Designing a minibinder against a C1q domain-containing protein

The target is a C1q domain-containing protein from Dreissena polymorpha.

Target sequence: MHFPTVISNEGNAYNPNTGHFTAPVNGLYYFTVQICQNPNYFINFYIEKGDASMSGATRLSNAMSHGNGYSCTTSSTSVKLHWNEHVLVLMASQYDNSVIYESTDARNQFTGTLIQEV

Starting binder sequence: HEEEKLPQLKNALGILKNALLVRDSLEEEEEDLEGSGDDAEEEREEIAEMKSLIAEKAAEAIEKIEQFSDEEIAAALQ

Backbone model:
Amino acid sequence: MHFPTVISNEGNAYNPNTGHFTAPVNGLYYFTVQICQNPNYFINFYIEKGDASMSGATRLSNAMSHGNGYSCTTSSTSVKLHWNEHVLVLMASQYDNSVIYESTDARNQFTGTLIQEV
Amino acid sequence: HEEEKLPQLKNALGILKNALLVRDSLEEEEEDLEGSGDDAEEEREEIAEMKSLIAEKAAEAIEKIEQFSDEEIAAALQ
């Protein structure tokens, strides 16, 4: 999934073209994601880590949601990453663009923070 | 003038498509949990609850879609 509205990209670890966060150093990282949805849709999404191809990716977290109105759902995880490991948000396959709600009052965000270099 | 029919039909079709896609994803997760025993019971319950809600919302979307002609439905699927 791509997050075209980038609020913070410290160290330029996030690539908006691929939707991947790439660990700039070995360390313990904290990720949070917020996905906002249009009314009456279901969302099911994961935070996953892997190499650049995401082949054999490891699922780190999951969130599922539905609502009759606009809603936002947040998922968070901490994880130890090696240099150059990738992290992304995977939506349940084949979401179309009408499912995700974006506005000044509802922001879709993917944030990665280095807690401690190791 | 009445509300535009095409946006309402496209919305109902989109809701149905989304519901069916998420249902298929959850059925795959259920298969992955087969044989996991009690350790996965809470996860299986959450999936079952969500699938029940999906069925309800899919049925509602189908009811709305059925108010449109086959021609209107075909045009909306272009």
């Amino acid at each position: 999934m791509h997050f075209p509205t980038v609020i913070s990209n410290e160290g330029n670890a996030y690539n908006p073209n691929t939707g991947h966060f790439t660990a700039p150093v070995n360390g313990l990282y904290y990720f949070t994601v917020q996905i906002c949805q249009n009314p009456n849709y279901f969302i099911n999404f994961y935070i996953e880590k892997g190499d650049a191809s995401m082949s054999g990716a490891t699922r780190l977290s999951n969130a599922m949601s539905h609502g009759n109105g606009y809603s936002c759902t947040t998922s968070s995880t901490s994880v130890k990453l090696h240099w150059n490991e990738h992290v992304l948000v995977l939506m349940a396959s084949q979401y179309d663009n009408s499912v995700i709600y974006e506005s000044t009052d509802a922001r879709n965000q993917f944030t990665g923070t280095l807690i401690q270099e190791v | 003038h009445e509300e535009e029919k095409l946006p309402q039909l496209k919305n109902a079709l989109g809701i149905l498509k989304n519901a069916l896609l998420v249902r298929d994803s959850l059925e795959e997760e259920e298969e992955d949990l087969e044989g996991s025993g009690d350790d996965a019971e809470e996860e299986r319950e959450e999936i079952a609850e969500m699938k029940s809600l999906i069925a309800e919302k899919a049925a509602e979307a189908i009811e709305k879609i059925e108010q449109f002609s086959d021609e209107e439905i075909a045009a909306a699927l272009q």

Every structure and binding outcome described here comes from computation, not from experiment.

Trial 1 makes L21N/M50F in the starting binder, and the result is predicted to bind more tightly. On helix 2, F50 keeps methionine's contacts with target F42, M64 and S65 and also reaches H66, so a ring may fill this patch better. Binder position 21 still only grazes the target, while binder S25 gains contact with target S93 and binder K57 loses its hydrogen bond to target N68. Both substitutions are carried into the running best.

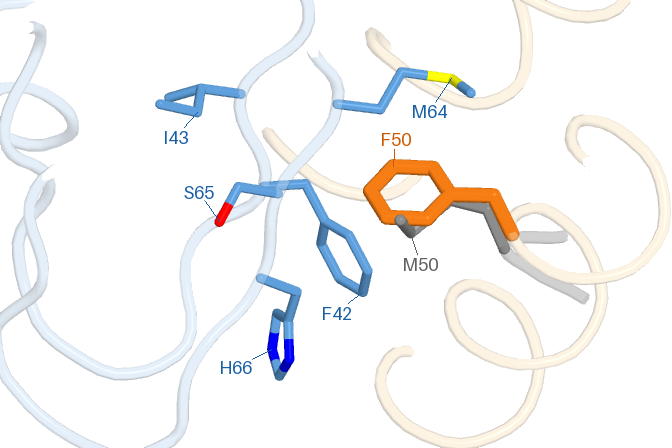
M50F beside target F42, M64, S65 and H66, with the old side chain gray, the new one orange and target residues blue. Each close-up shows one of several predicted models, with close polar atoms joined by dashes; the text goes by what most predictions agree on, which may be fewer bonds.

Trial 2 tries I15T/E29I/E46Y/F50H, and computed binding falls sharply. No reliable complex emerges, so only the old contacts offer clues. Binder I15 lay against target N40 and Y41, and binder E29 hydrogen-bonded to target N44 and Y46. Losing those interactions, or making ring 50 more polar, could each contribute.

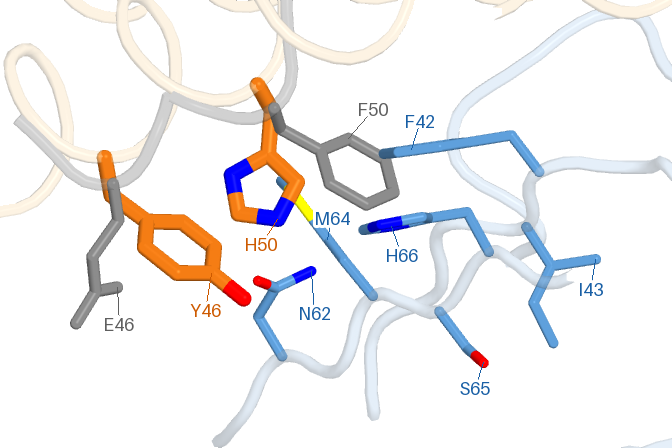
F50H and E46Y near target F42, N62, M64 and H66.

Trial 3, V22K/F50L, brings a large predicted loss and leaves the binder's placement uncertain. Both original side chains touched target F42. Lysine brings a charge to that nonpolar surface and leucine offers less area than phenylalanine, though their effects cannot be separated.

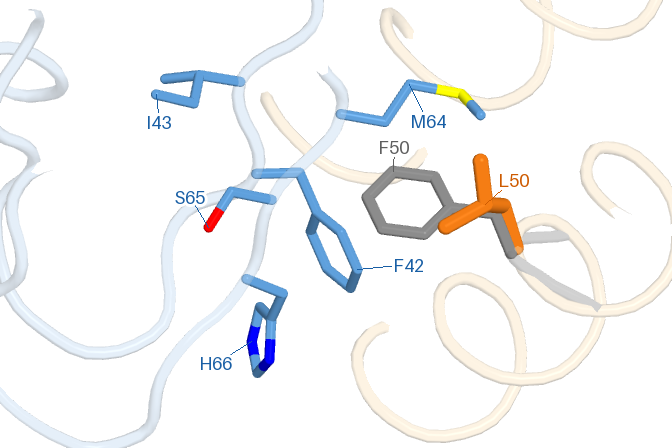
F50L, overlaid on the earlier pose, near target F42, M64, S65 and H66.

With E29R/E46R/I54A in trial 4, the modelled interaction gets stronger. Binder E46 only brushed target M64, whereas R46 rests against it and hydrogen-bonds to target N62. Binder A54 still touches target F42. These contacts may outweigh apparent costs: binder R29 gives up glutamate's hydrogen bonds and sits near the equally positive target R59, and binder A19 and F50 each lose some contact. All three substitutions are kept.

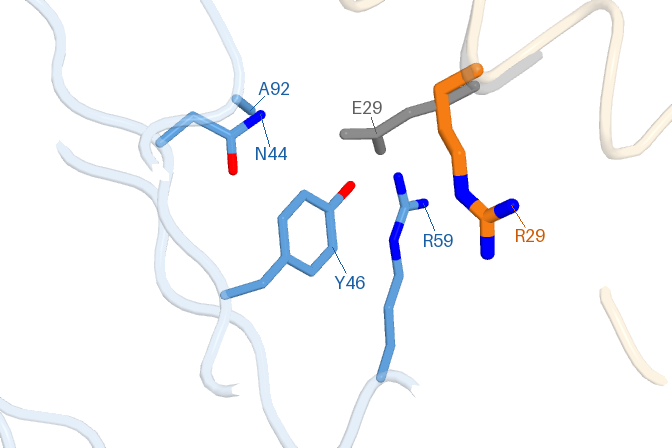
E29R with target N44, Y46, R59 and A92.

Trial 5 introduces I15M/A19F and is predicted to bind much more weakly. On helix 1, M15 retains the contacts with target N40 and Y41, and F19 now presses against target N40 and F42. The contacts alone do not explain the loss, although the bulky ring may crowd the site.

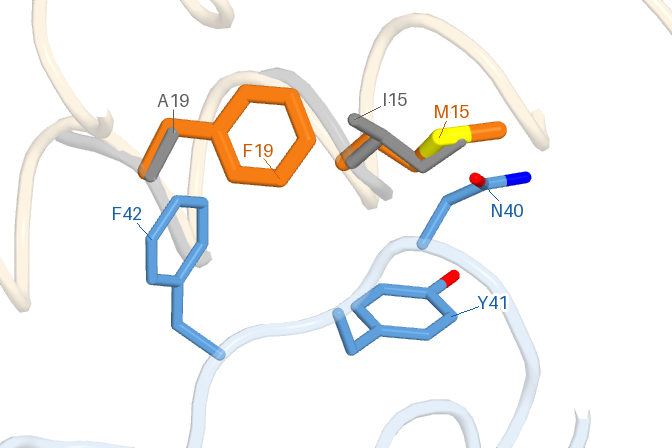
I15M and A19F beside target N40, Y41 and F42.

In trial 6, D32E/I47V, computed binding goes up. Binder D32 had no lasting contact, but glutamate, one carbon longer, forms a salt bridge with target R59. That reach is the likelier explanation, since binder V47 only skims target M64. The pair joins the running best.

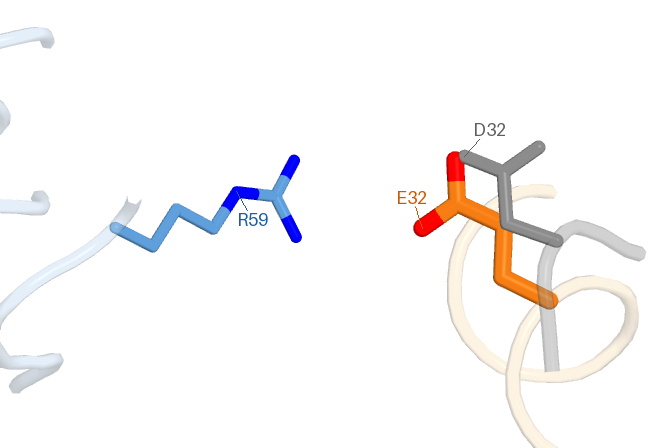
D32E and target R59.

Trial 7 combines N11L/I15N/N18V/R46I, for a large predicted loss. The model finds no dependable binding arrangement. Binder N18 had nestled among target Y41, F42 and V99 and hydrogen-bonded to the F42 backbone, which valine's side chain cannot do. Isoleucine likewise cannot replace binder R46's bond to target N62, so several causes are plausible.

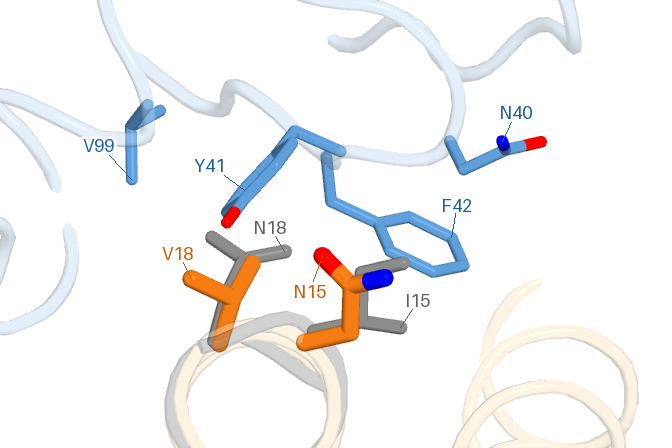
N18V and I15N, overlaid on the earlier pose, with target N40, Y41, F42 and V99.

Trial 8, N21Q/S25L, is predicted to bind worse. In the running best, binder N21 and S25 hydrogen-bond to the backbone of target Q94 and A92, respectively. Both bonds disappear, although L25 lies against target A92 and S93. Binder K17 also loses a salt bridge with target D96. This loop may prefer small polar partners to added bulk.

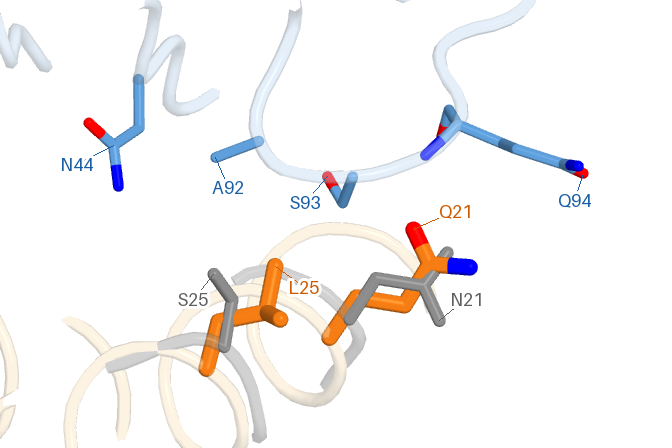
S25L and N21Q beside target A92, S93 and Q94.

Trial 9 makes K17Q/R29S/E32Q/F50Y, and predicted binding is essentially unchanged. The salt bridges to target D96 and R59 go, but so does the like-charge pairing of binder R29 with target R59, so the effects may cancel. Binder Y50 covers the same residues as phenylalanine. The running best stays as it is.

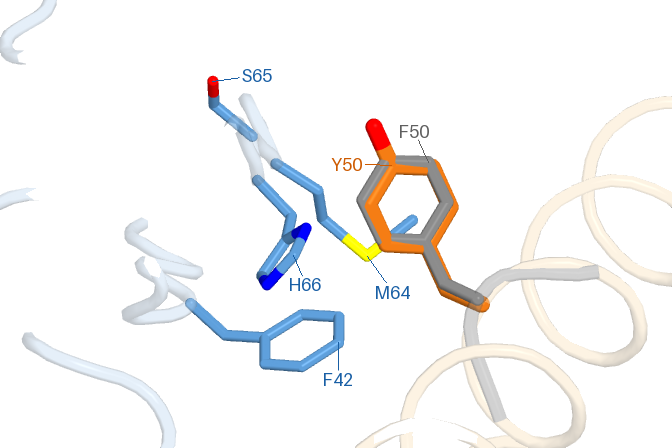
F50Y with target F42, M64, S65 and H66.

Trial 10, E31A/E42A/F50Y/A74V, gives a predicted gain. This time binder Y50 adds a hydrogen bond to the backbone of target M64 while keeping its ring contacts. That bond is a plausible cause, though it was absent in trial 9. Binder positions 31, 42 and 74 make no persistent contact but could act indirectly, through charge or helix stability. All four are carried forward.

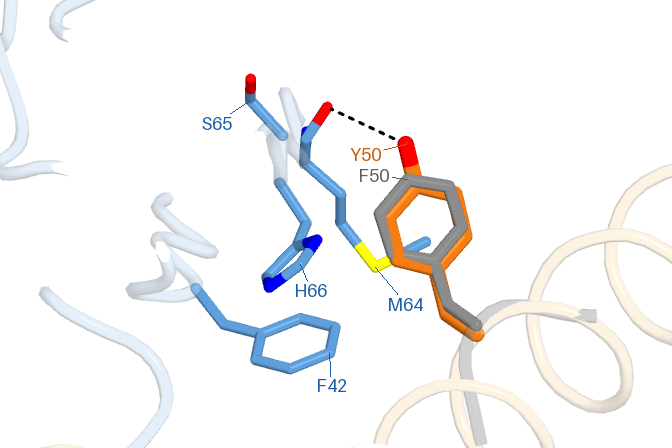
F50Y beside target F42, M64, S65 and H66.

With N21S/K57M in trial 11, the modelled interaction gets much weaker. Binder M57 touches target F42 and H66 as lysine did, and binder S21 hydrogen-bonds to the target Q94 backbone, which N21 now only grazed. Binder K17 trades its salt bridge with target D96 for contact with Q94. Trial 9 lost that bridge without a net penalty, so the contacts leave this drop largely unexplained.

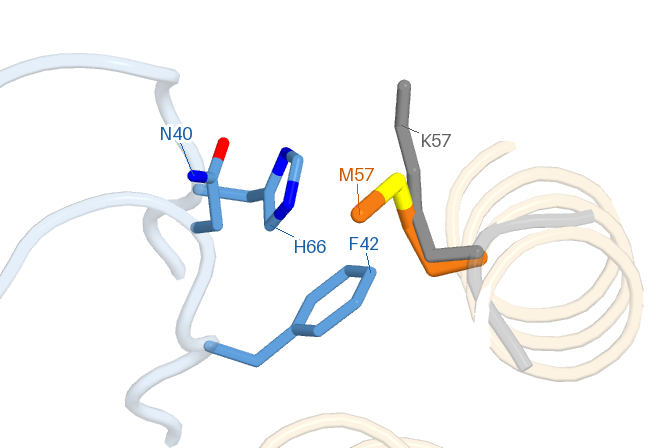
K57M near target N40, F42 and H66.

Trial 12 tries K17R/R29Q/Y50F, and computed binding goes down. Binder R17 preserves the salt bridge, and binder Q29 hydrogen-bonds to target N44, Y46 and N62. However, F50 lacks the hydroxyl that bonded to target M64, and binder R46 shifts its bond from target N62 to the M64 backbone. The loss is consistent with a useful tyrosine hydroxyl, without proving it.

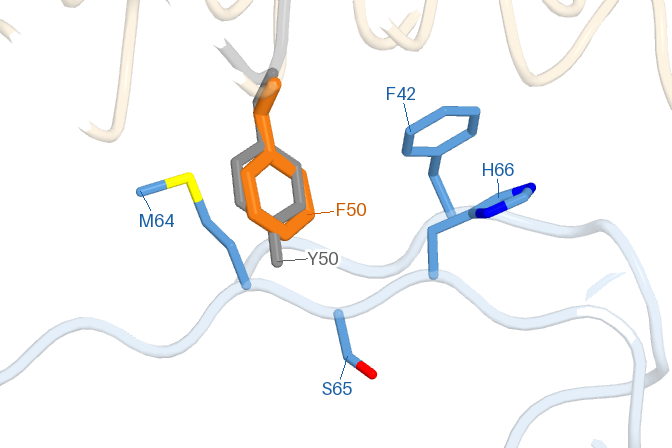
Y50F with target F42, M64, S65 and H66.

Trial 13, K17E/K57R, is predicted to bind far more weakly. Binder E17 puts a negative charge beside target D96, probably turning attraction into repulsion. Binder R57 leaves target H66 and bonds to the backbone of target N40, while binder N18 loses its packing against target F42. Either substitution could be responsible.

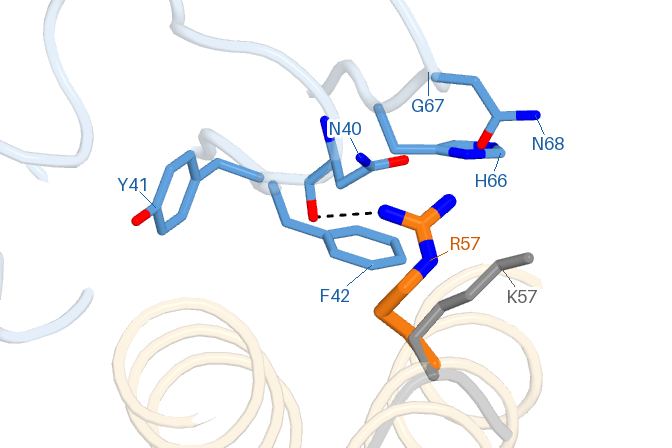
K57R among target N40, Y41, F42 and H66.

Trial 14 makes L26M/A54E, and computed binding drops steeply. No trustworthy pose remains. Binder L26 was only lightly engaged, but A54 sat against target F42. Isoleucine and alanine have both served there, which suggests that a carboxylate is poorly suited to this aromatic surface.

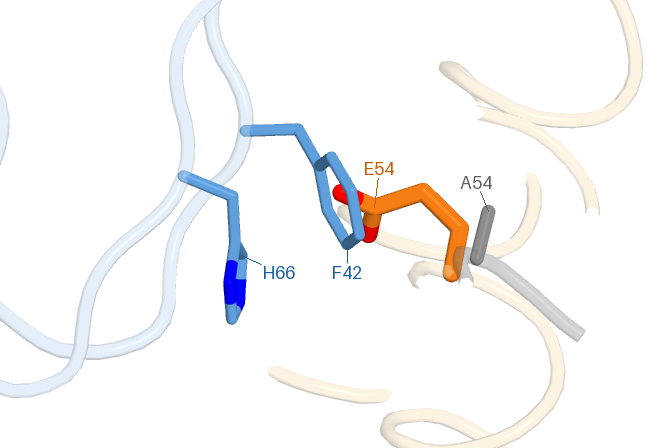
A54E, overlaid on the earlier pose, beside target F42 and H66.

Trial 15, L26M/E43R/R46K/L53V, is predicted to bind much worse. The binder again has no convincing placement. Valine may be too short to span target F42 and H66 as binder L53 did, and lysine may not reproduce binder R46's bond to target N62.

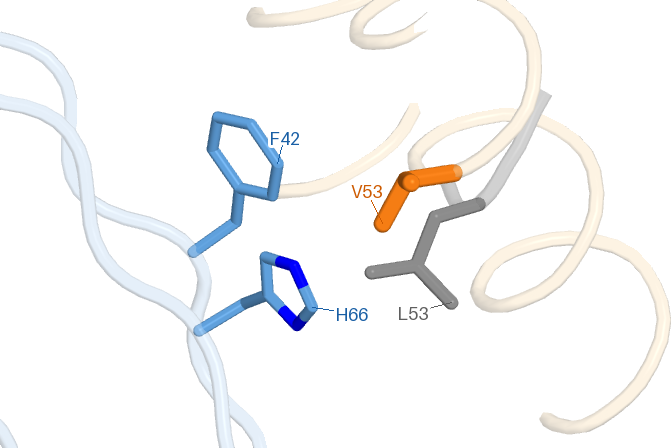
L53V near target F42 and H66.

A large predicted loss follows I15Q/N21E/R46E/L53Q in trial 16. Without a credible complex, any explanation is tentative. Glutamines replace the binder's nonpolar contacts with target Y41 and F42, and binder position 46 reverts to the glutamate that earlier made little contact.

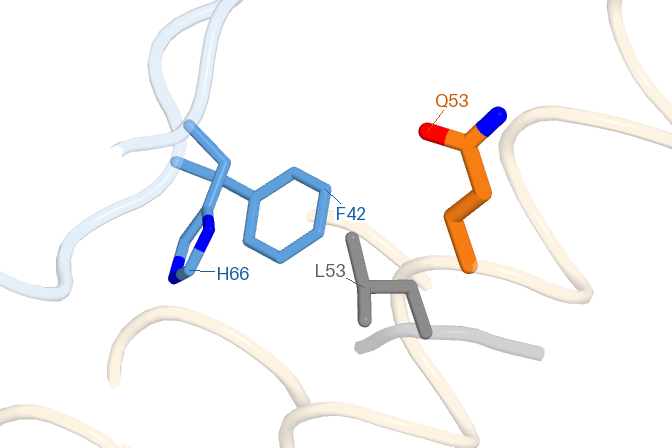
L53Q near target F42 and H66.

In trial 17, K17R/N21Q/L26M/R29Y, the modelled interaction becomes far weaker. Some contacts look favorable: binder R17 keeps the salt bridge, Q21 bonds to the target Q94 backbone, and M26 settles against target M64. But binder Y29 finds no stable partner, S25 loses its bond to target A92, and N18 loses contact with target V99. Those last two losses also occurred in trial 8, so they may matter.

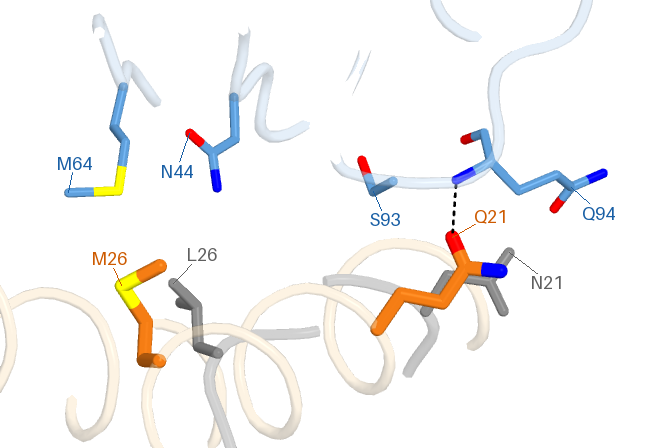
N21Q and L26M with target N44, M64, S93 and Q94.

The best design overall is the one from trial 10. It carries L21N/E29R/E31A/D32E/E42A/E46R/I47V/M50Y/I54A/A74V and is predicted to bind far better than the start, with a confidently modelled interface.

Final binder sequence: HEEEKLPQLKNALGILKNALNVRDSLEEREAELEGSGDDAEAERERVAEYKSLAAEKAAEAIEKIEQFSDEEIVAALQ

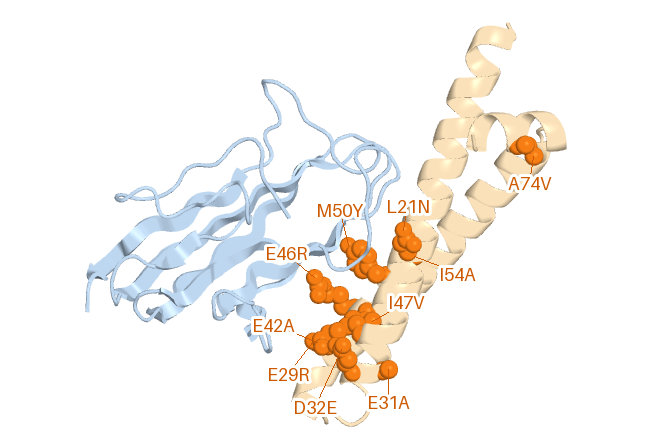
The final complex, with the target pale blue, the binder pale orange and side chains that differ from the start as orange spheres.

The predictions favor a binder that surrounds target F42 from two helices. That means nonpolar side chains at binder positions 22, 53 and 54, lysine at 57, and an aromatic ring at 50, preferably a tyrosine that can bond to the target M64 backbone. Binder I15 covers target N40 and Y41, and binder N18 bonds to the F42 backbone.

Around this core, they favor polar side chains of suitable reach: binder S25 for the target A92 backbone, R46 for target N62, E32 for target R59 and K17 for target D96. Binder R29 survives beside target R59, but nothing shows that it helps.

The predictions argue against charge at binder positions 22 and 54, an acid at 17, extra bulk at 19 or 25, and shorter or more polar replacements at 15 and 53. Because every trial changes several residues together, these preferences remain inferences about individual positions.